# Fitting a Nanobody to a Ribonuclease P Protein

How does a binder grip a surface that is both positively charged and greasy? This site on the ribonuclease P protein component from Cyclobacterium posed that problem, with lysines and arginines lying beside exposed hydrophobic side chains. Charged groups need partners at the right distance, while nonpolar ones need a close-fitting cover.

The target sequence was: MRNCKFSKDERLHSKKSIKELFDKGSSFFLYPFKVICLDQEAAAENQILVSVSKRKLRKAVHRNYIKRRVKEAYRLNKFLLEEPGVTKKLIALVYVSQELMGYHKIEPKVKKILQKIPKAKFPKNE

The starting nanobody was: DVQLQESGGGLVQAGGSLRLSCAASGSDGDDFEVGWWRQAPGKEREFVARIILDEFTDLADSVKGRFTISIDSAENTLALQMNRLKPEDTAVYYCFADFFGVYWGQGTQVTVSS

Structure prediction before any mutation:
């Protein structure tokens, strides 16, 4: 059975870790997301930050609309990150579109991103 | 493609304040990281402050408690409020932004007299 819980420990909120992710991480683009990743060699869980560009979506209600759908798509599909021998990651999903995409558009994109992450090599967090 | 324009530099007495601004033009790309670096005569360019994802601030230890970095959403400009200025803060201040590549402004001179 898939684990669909999205606990506090899976949320990236540490200023130190966010700074390290942006200093040392590597990125790729899959519209509408810029994805930044960094390996966490000794970590117990993947940690994710979901961000929505204030320049693209200026109203907070629109940004919260997108954040909720991205987080739900992640929660239901994060099992795709659970590959044998794959190191836990710090992950940022940054939504960079002006479009207010519904869940049916967001979910396939998040799913494809989560399939790609375990197959890629990322820098390790010291 | 992206052009950054600084303003607000000048001459100020020690203990005084200045507010720098940086406006972006040319590209409406997302700002993953925006901030300020500075370069004093004879020194390498050094980090001052940044905002990551419009939310997470990071300041160099030498300016913590004195400088504040912010984004003015109405004008879509990056600002650096510099208080309790010291002669050691004298430098050319550069705005930077990351829009799928790092862009720099041309710099604005800040001079702090004793």

All structures and effects on binding described here came from computational prediction, not from experiments. Residues are numbered sequentially along each chain, without an antibody numbering scheme.

At the outset, the binder's CDR1 lay along the target's Ser53 to Lys56 loop and reached the strand residues Lys34 and Val94. CDR2 covered the target helix bearing Ile18, Lys19, Phe22 and Asp23, and CDR3 met the target's Phe29. A script chose the substitutions, applying them to the best sequence so far, the working design.

## 1. D54P

D54P, in CDR2, was predicted to diminish binding sharply. The binder's Asp54 had rested against the target's Lys54 and hydrogen-bonded to it through its own backbone. With proline, the complex could not be placed reliably. Proline lacks an amide hydrogen and restricts the backbone, either of which may have disturbed this loop. The starting sequence stayed.

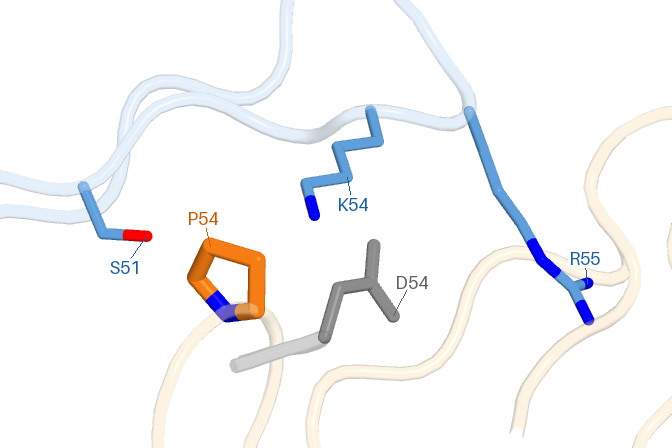
D54P laid onto the earlier design's pose near target Ser51, Lys54 and Arg55, with the old side chain gray, the new one orange and target residues blue. Each close-up shows one of several predicted models, with close polar atoms joined by dashes; the description keeps to bonds found in a majority of the models.

## 2. D30N

With D30N, in CDR1, the modelled interaction got stronger. Aspartate had hydrogen-bonded to the target's Ser53 and touched Val96. Asparagine kept only the Val96 contact, and the binder's Asp54 no longer leaned on target Lys54. Those losses did not explain the gain, though a neutral amide may be easier to bury beside valine than a short carboxylate. This became the working design.

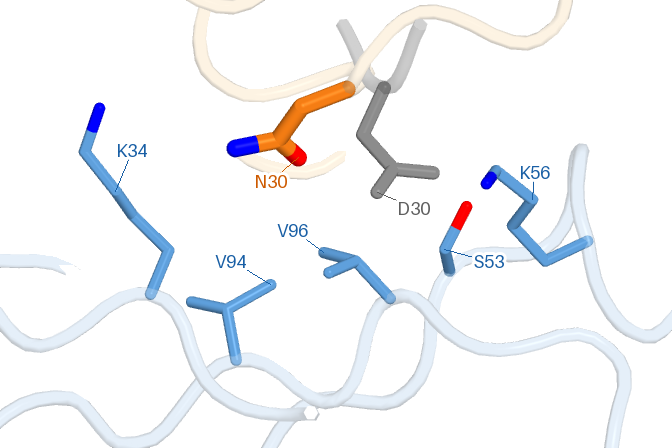
D30N with target Lys34, Ser53, Lys56, Val94 and Val96.

## 3. G29S and T57N

G29S in CDR1 and T57N in CDR2 left predicted binding about the same. Serine, like glycine, only grazed the target's Arg55 and Lys56. Asn57 made a backbone hydrogen bond to target Lys15, where threonine had no lasting contact, and the binder's Asp54 returned to target Lys54. The added contacts brought no net benefit, and neither substitution was kept.

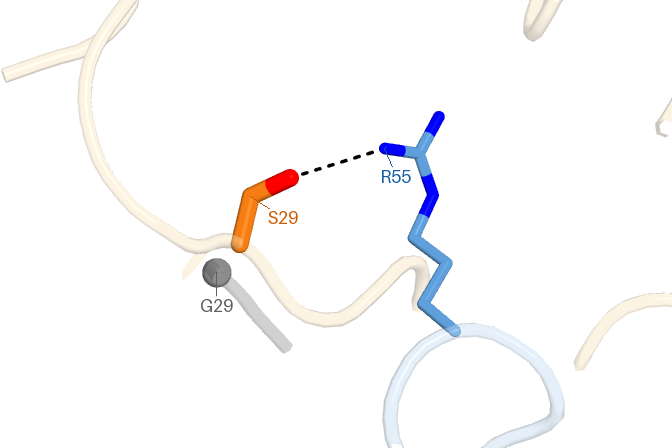
G29S beside target Arg55.

## 4. E33D and F99S

The design with E33D in CDR1 and F99S in CDR3 was expected to be a stronger binder. Glu33 had only brushed the target's Phe22, and Phe99 its Arg55. Neither smaller replacement touched the target consistently, but the binder's Asp54 gained a salt bridge to Arg55. Trimming bulk may have let that arginine settle differently. Both substitutions entered the working design, their separate contributions unknown.

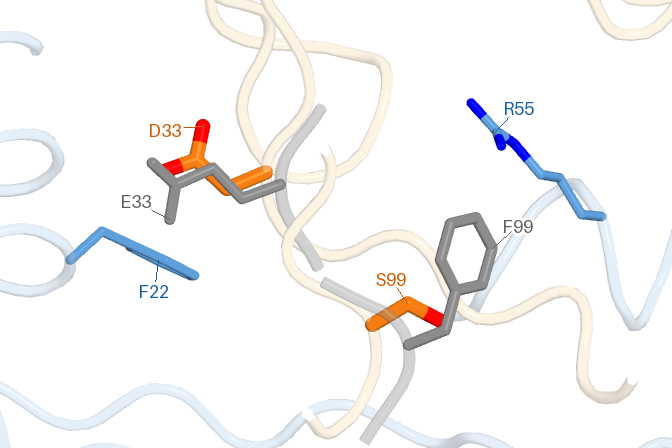
E33D and F99S with target Phe22 and Arg55.

## 5. N30D and F56L

N30D, paired with F56L in CDR2, underperformed in silico. Asn30 now lay against the target's Lys56 and Val96; aspartate kept Val96 and hydrogen-bonded to Ser53 and, through its backbone, Lys34. Phe56 had bridged target Ile18 and Leu49, whereas leucine touched Ile18 and Lys15. The binder's Leu53 picked up target Leu49 and Ser51, while its Asp31 lost close packing with Arg55. New hydrogen bonds apparently did not offset the rearrangement, and the pair was dropped.

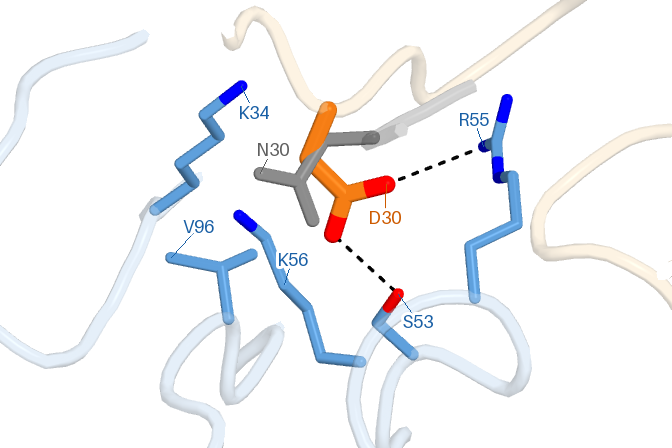
N30D with target Lys34, Ser53, Arg55, Lys56 and Val96.

## 6. N30D and F32D

Combining N30D and F32D in CDR1 made the modelled interaction much weaker. Asp30 formed a salt bridge with target Lys56, and Asp32 with Lys34. But Phe32 had covered the target's Val94 and Val96, and aspartate left them for Phe22. The binder's Asp31 also lost its salt bridge to Arg55, and its Phe56 lost Leu49. Ion pairs and added backbone hydrogen bonds seemed a poor exchange for nonpolar cover, so the working design stood.

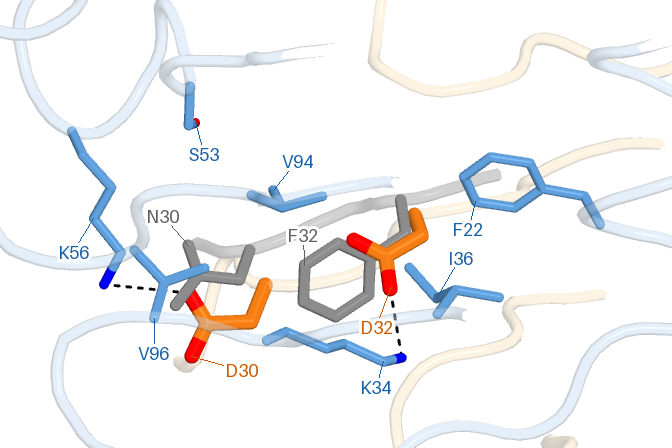
F32D and N30D with target Phe22, Lys34, Ile36, Ser53, Lys56, Val94 and Val96.

## 7. N30D

N30D alone was predicted to diminish binding. Where asparagine had nestled against the target's Lys56 and Val96, aspartate only skimmed them and Ser53. The binder's Asp28 traded its backbone hydrogen bond to Lys56 for a salt bridge, and its Gly29 gained a backbone hydrogen bond to Arg55. Aspartate plausibly paid the cost of shedding water without securing a partner. Asn30 stayed.

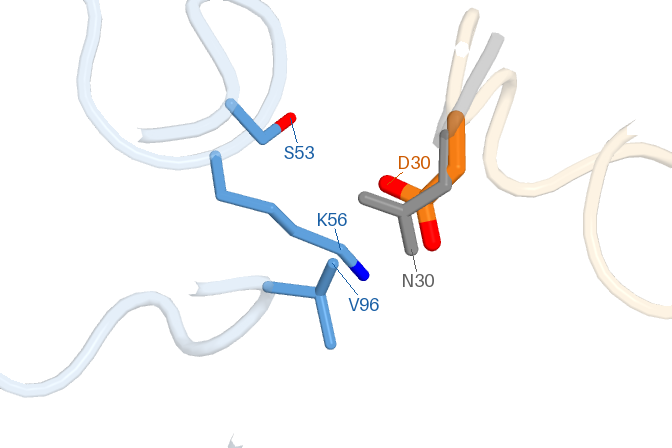
N30D with target Ser53, Lys56 and Val96.

## 8. F100L

F100L, in CDR3, was expected to give a far weaker binder. Phenylalanine had lain against the target's Phe29 and Lys34, while leucine reached only Phe29. Both side chains are hydrophobic, so the broad, flat shape of the ring probably mattered. Phe100 was retained.

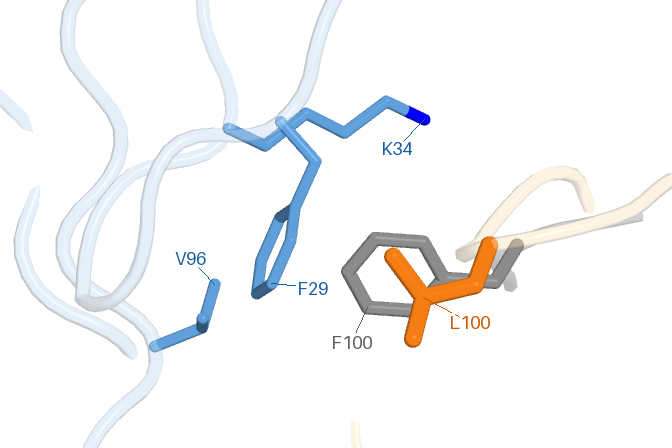
F100L with target Phe29, Lys34 and Val96.

## 9. F56L and S99F

F56L with S99F underperformed badly in silico. Leu56 again exchanged the target's Leu49 for Lys15, and the binder's Leu53 took up Leu49 and Ser51. Phe99, unlike serine, made a backbone hydrogen bond to target Lys34, but the binder's Asp54 gave up its Arg55 salt bridge and leaned on Lys54. Either the lost ring or the restored bulk could have been responsible, and neither change was kept.

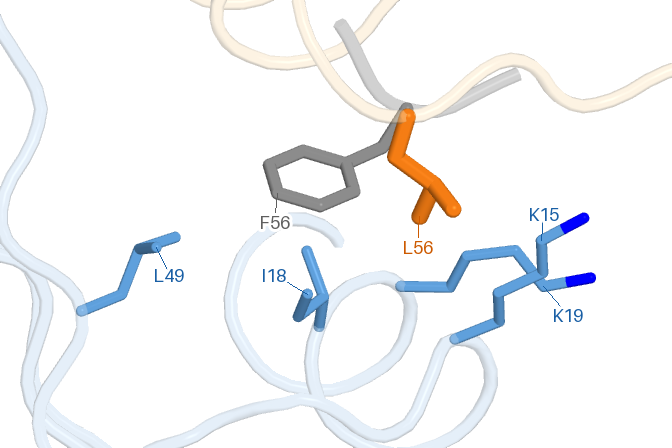
F56L with target Lys15, Ile18, Lys19 and Leu49.

## 10. G29D and S99F

G29D with S99F was predicted to diminish binding greatly. Gly29 had made only glancing contact, while Asp29 formed a salt bridge with target Lys56; Phe99 merely brushed Lys34. Despite gains at the binder's Leu53 and Thr57, its Asn30 lost target Val96 and its Asp54 lost the Arg55 salt bridge. That bridge had now vanished each time Phe99 returned, suggesting a link. The pair was discarded.

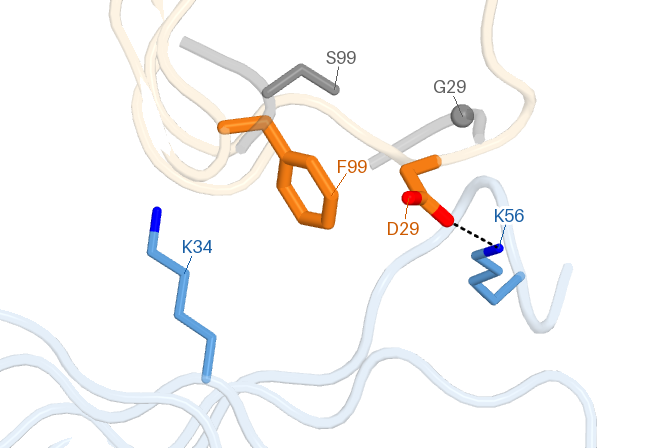
G29D and S99F with target Lys34 and Lys56.

## 11. V34W and L53M

With V34W in CDR1 and L53M in CDR2, the modelled interaction got far weaker. Val34 had scarcely met the target's Arg55, whereas Leu53 had sat against Phe22 and Val94. No dependable arrangement emerged for the variant. Tryptophan may have crowded the nanobody's fold, or flexible methionine may have fitted the hydrophobic patch less well. The working design was unchanged.

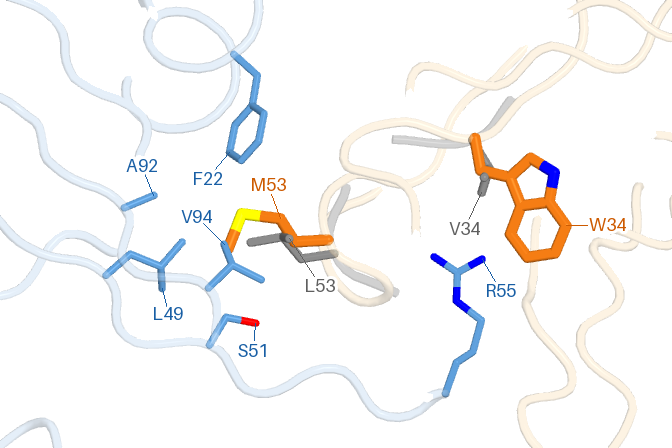
L53M and V34W with target Phe22, Leu49, Ser51, Arg55, Ala92 and Val94.

## 12. N30V and F32Y

The design carrying N30V and F32Y was expected to be a weaker binder. Valine preserved asparagine's contacts with target Lys56 and Val96. Tyrosine kept Lys34 but lost Val94 and Val96, and the binder's Asp31 loosened against Arg55, despite gains in CDR2. A hydroxyl may be unwelcome near those valines, though the pairing left the cause uncertain. Neither was adopted.

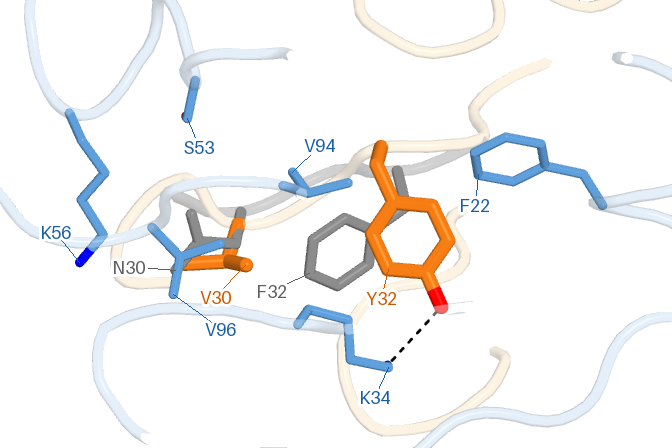
F32Y and N30V with target Phe22, Lys34, Ser53, Lys56, Val94 and Val96.

## 13. F32D

On its own, F32D underperformed in silico. Aspartate formed a salt bridge with the target's Lys34 but abandoned Val94 and Val96, and the binder's Asp31 again lost packing with Arg55. New contacts from its Leu53 and Ser99 did not compensate. Covering the valines appeared to be worth more than pairing with the lysine, and Phe32 remained.

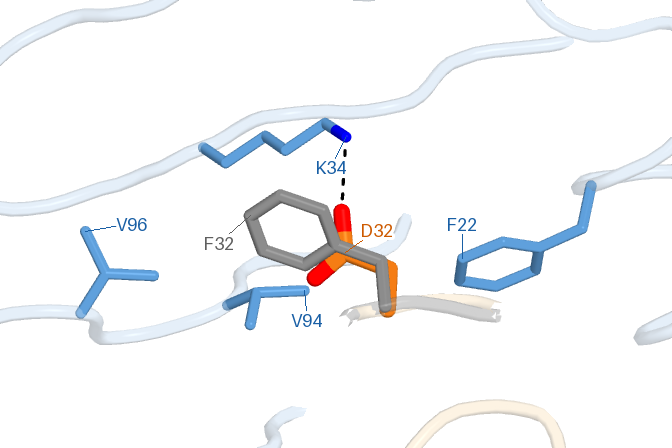
F32D with target Phe22, Lys34, Val94 and Val96.

## 14. D54L and F100Y

D54L together with F100Y weakened the modelled interaction. Leu54 rested against the target's Arg55 but could not replace aspartate's salt bridge. Tyr100 kept target Phe29 and lost Lys34. The decline was milder than with F100L, consistent with a ring being useful there, but it could not be assigned to either substitution. Both were set aside.

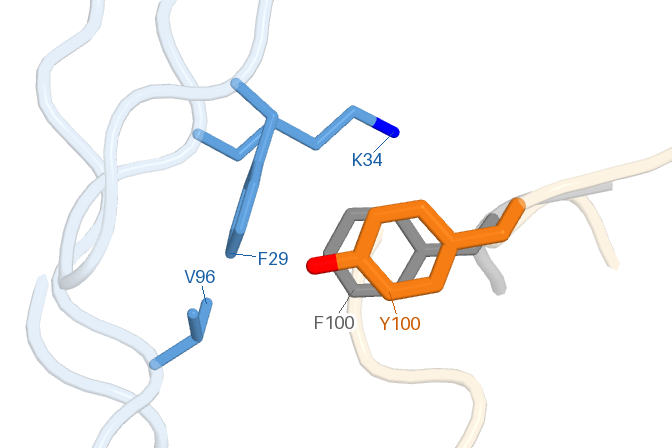
F100Y with target Phe29, Lys34 and Val96.

## 15. N30E and D54E

N30E with D54E was predicted to boost binding. Glu30 kept the target's Val96, hydrogen-bonded to Ser53 and turned the Lys56 contact into a salt bridge. Glu54 gave up the Arg55 salt bridge, instead lying against target Lys54 and hydrogen-bonding to its backbone. The binder's Asp28 switched to a salt bridge with Lys56, and its Gly29 backbone bonded to Arg55. Glutamate's extra methylene may have allowed packing and polar pairing at once. The pair was carried into the working design.

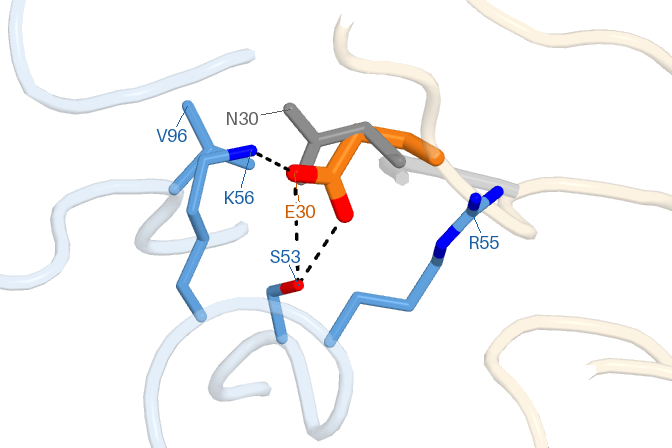
N30E with target Ser53, Arg55, Lys56 and Val96.

## 16. G29D and E30D

G29D and E30D together gave what was expected to be a much weaker binder. Asp29 preserved glycine's backbone hydrogen bond to target Arg55. Asp30 kept the Lys56 salt bridge but lost Ser53 and Val96, and the binder's Asp28 lost its own bridge to Lys56. Shorter reach and crowded negative charges were both plausible causes. Neither substitution was retained.

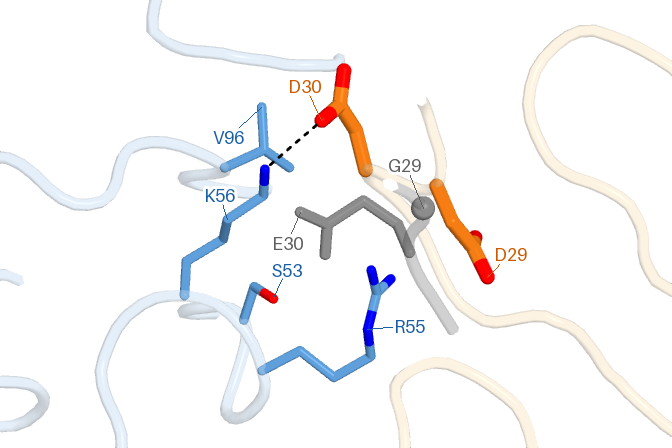
E30D and G29D with target Ser53, Arg55, Lys56 and Val96.

## 17. G29D

G29D alone underperformed severely in silico. Glycine's backbone had hydrogen-bonded to the target's Arg55, but with aspartate the binding mode became uncertain. Since serine had been tolerated alongside T57N, the trouble may have been another charge in an already acidic loop. Gly29 stayed.

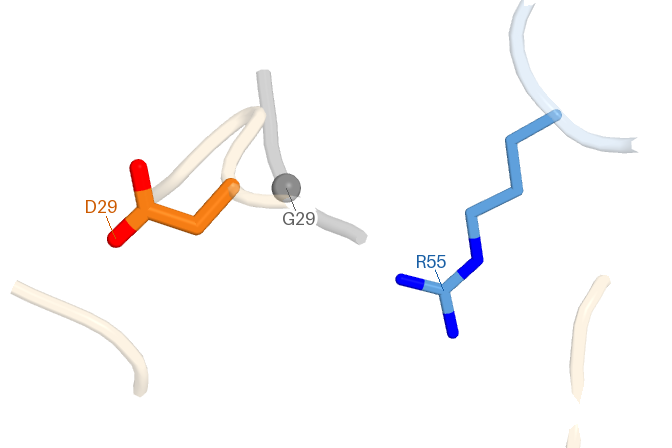
G29D beside target Arg55.

## What the target wanted

The best design was the fifteenth, which differed from the start by D30E, E33D, D54E and F99S. It was expected to be a far stronger binder than the starting nanobody, with moderate confidence in its modelled interface.

Its sequence was: DVQLQESGGGLVQAGGSLRLSCAASGSDGEDFDVGWWRQAPGKEREFVARIILEEFTDLADSVKGRFTISIDSAENTLALQMNRLKPEDTAVYYCFADSFGVYWGQGTQVTVSS

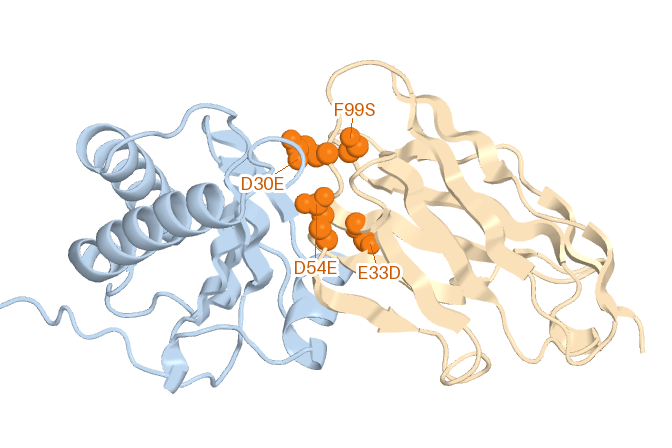
The final complex, with the target pale blue, the binder pale orange and the side chains that differ from the start as orange spheres.

The predictions favored hydrophobic cover for the target's nonpolar surface. The binder's Phe32 over Val94 and Val96, and its Phe100 against Phe29, had the clearest support from single substitutions. Its Ile52, Leu53 and Phe56 covered the patch around target Ile18, Phe22 and Leu49, though none was changed in isolation.

Against the basic loop, the predictions favored well-placed acids. Glutamates at binder positions 30 and 54 did best as a pair, while Asp28 and Asp31 engaged target Lys56 and Arg55. At the helix, the binder's Asp58 and Arg50 paired with Lys19 and Asp23, although these were never varied. Small side chains appeared to suit binder positions 29 and 99.

The predictions disfavored aspartate at binder positions 29, 30 and 32, proline at 54 and leucine at 100. Even on this positively charged target, they favored an added acid only where it could reach a partner while keeping the hydrophobic surface covered.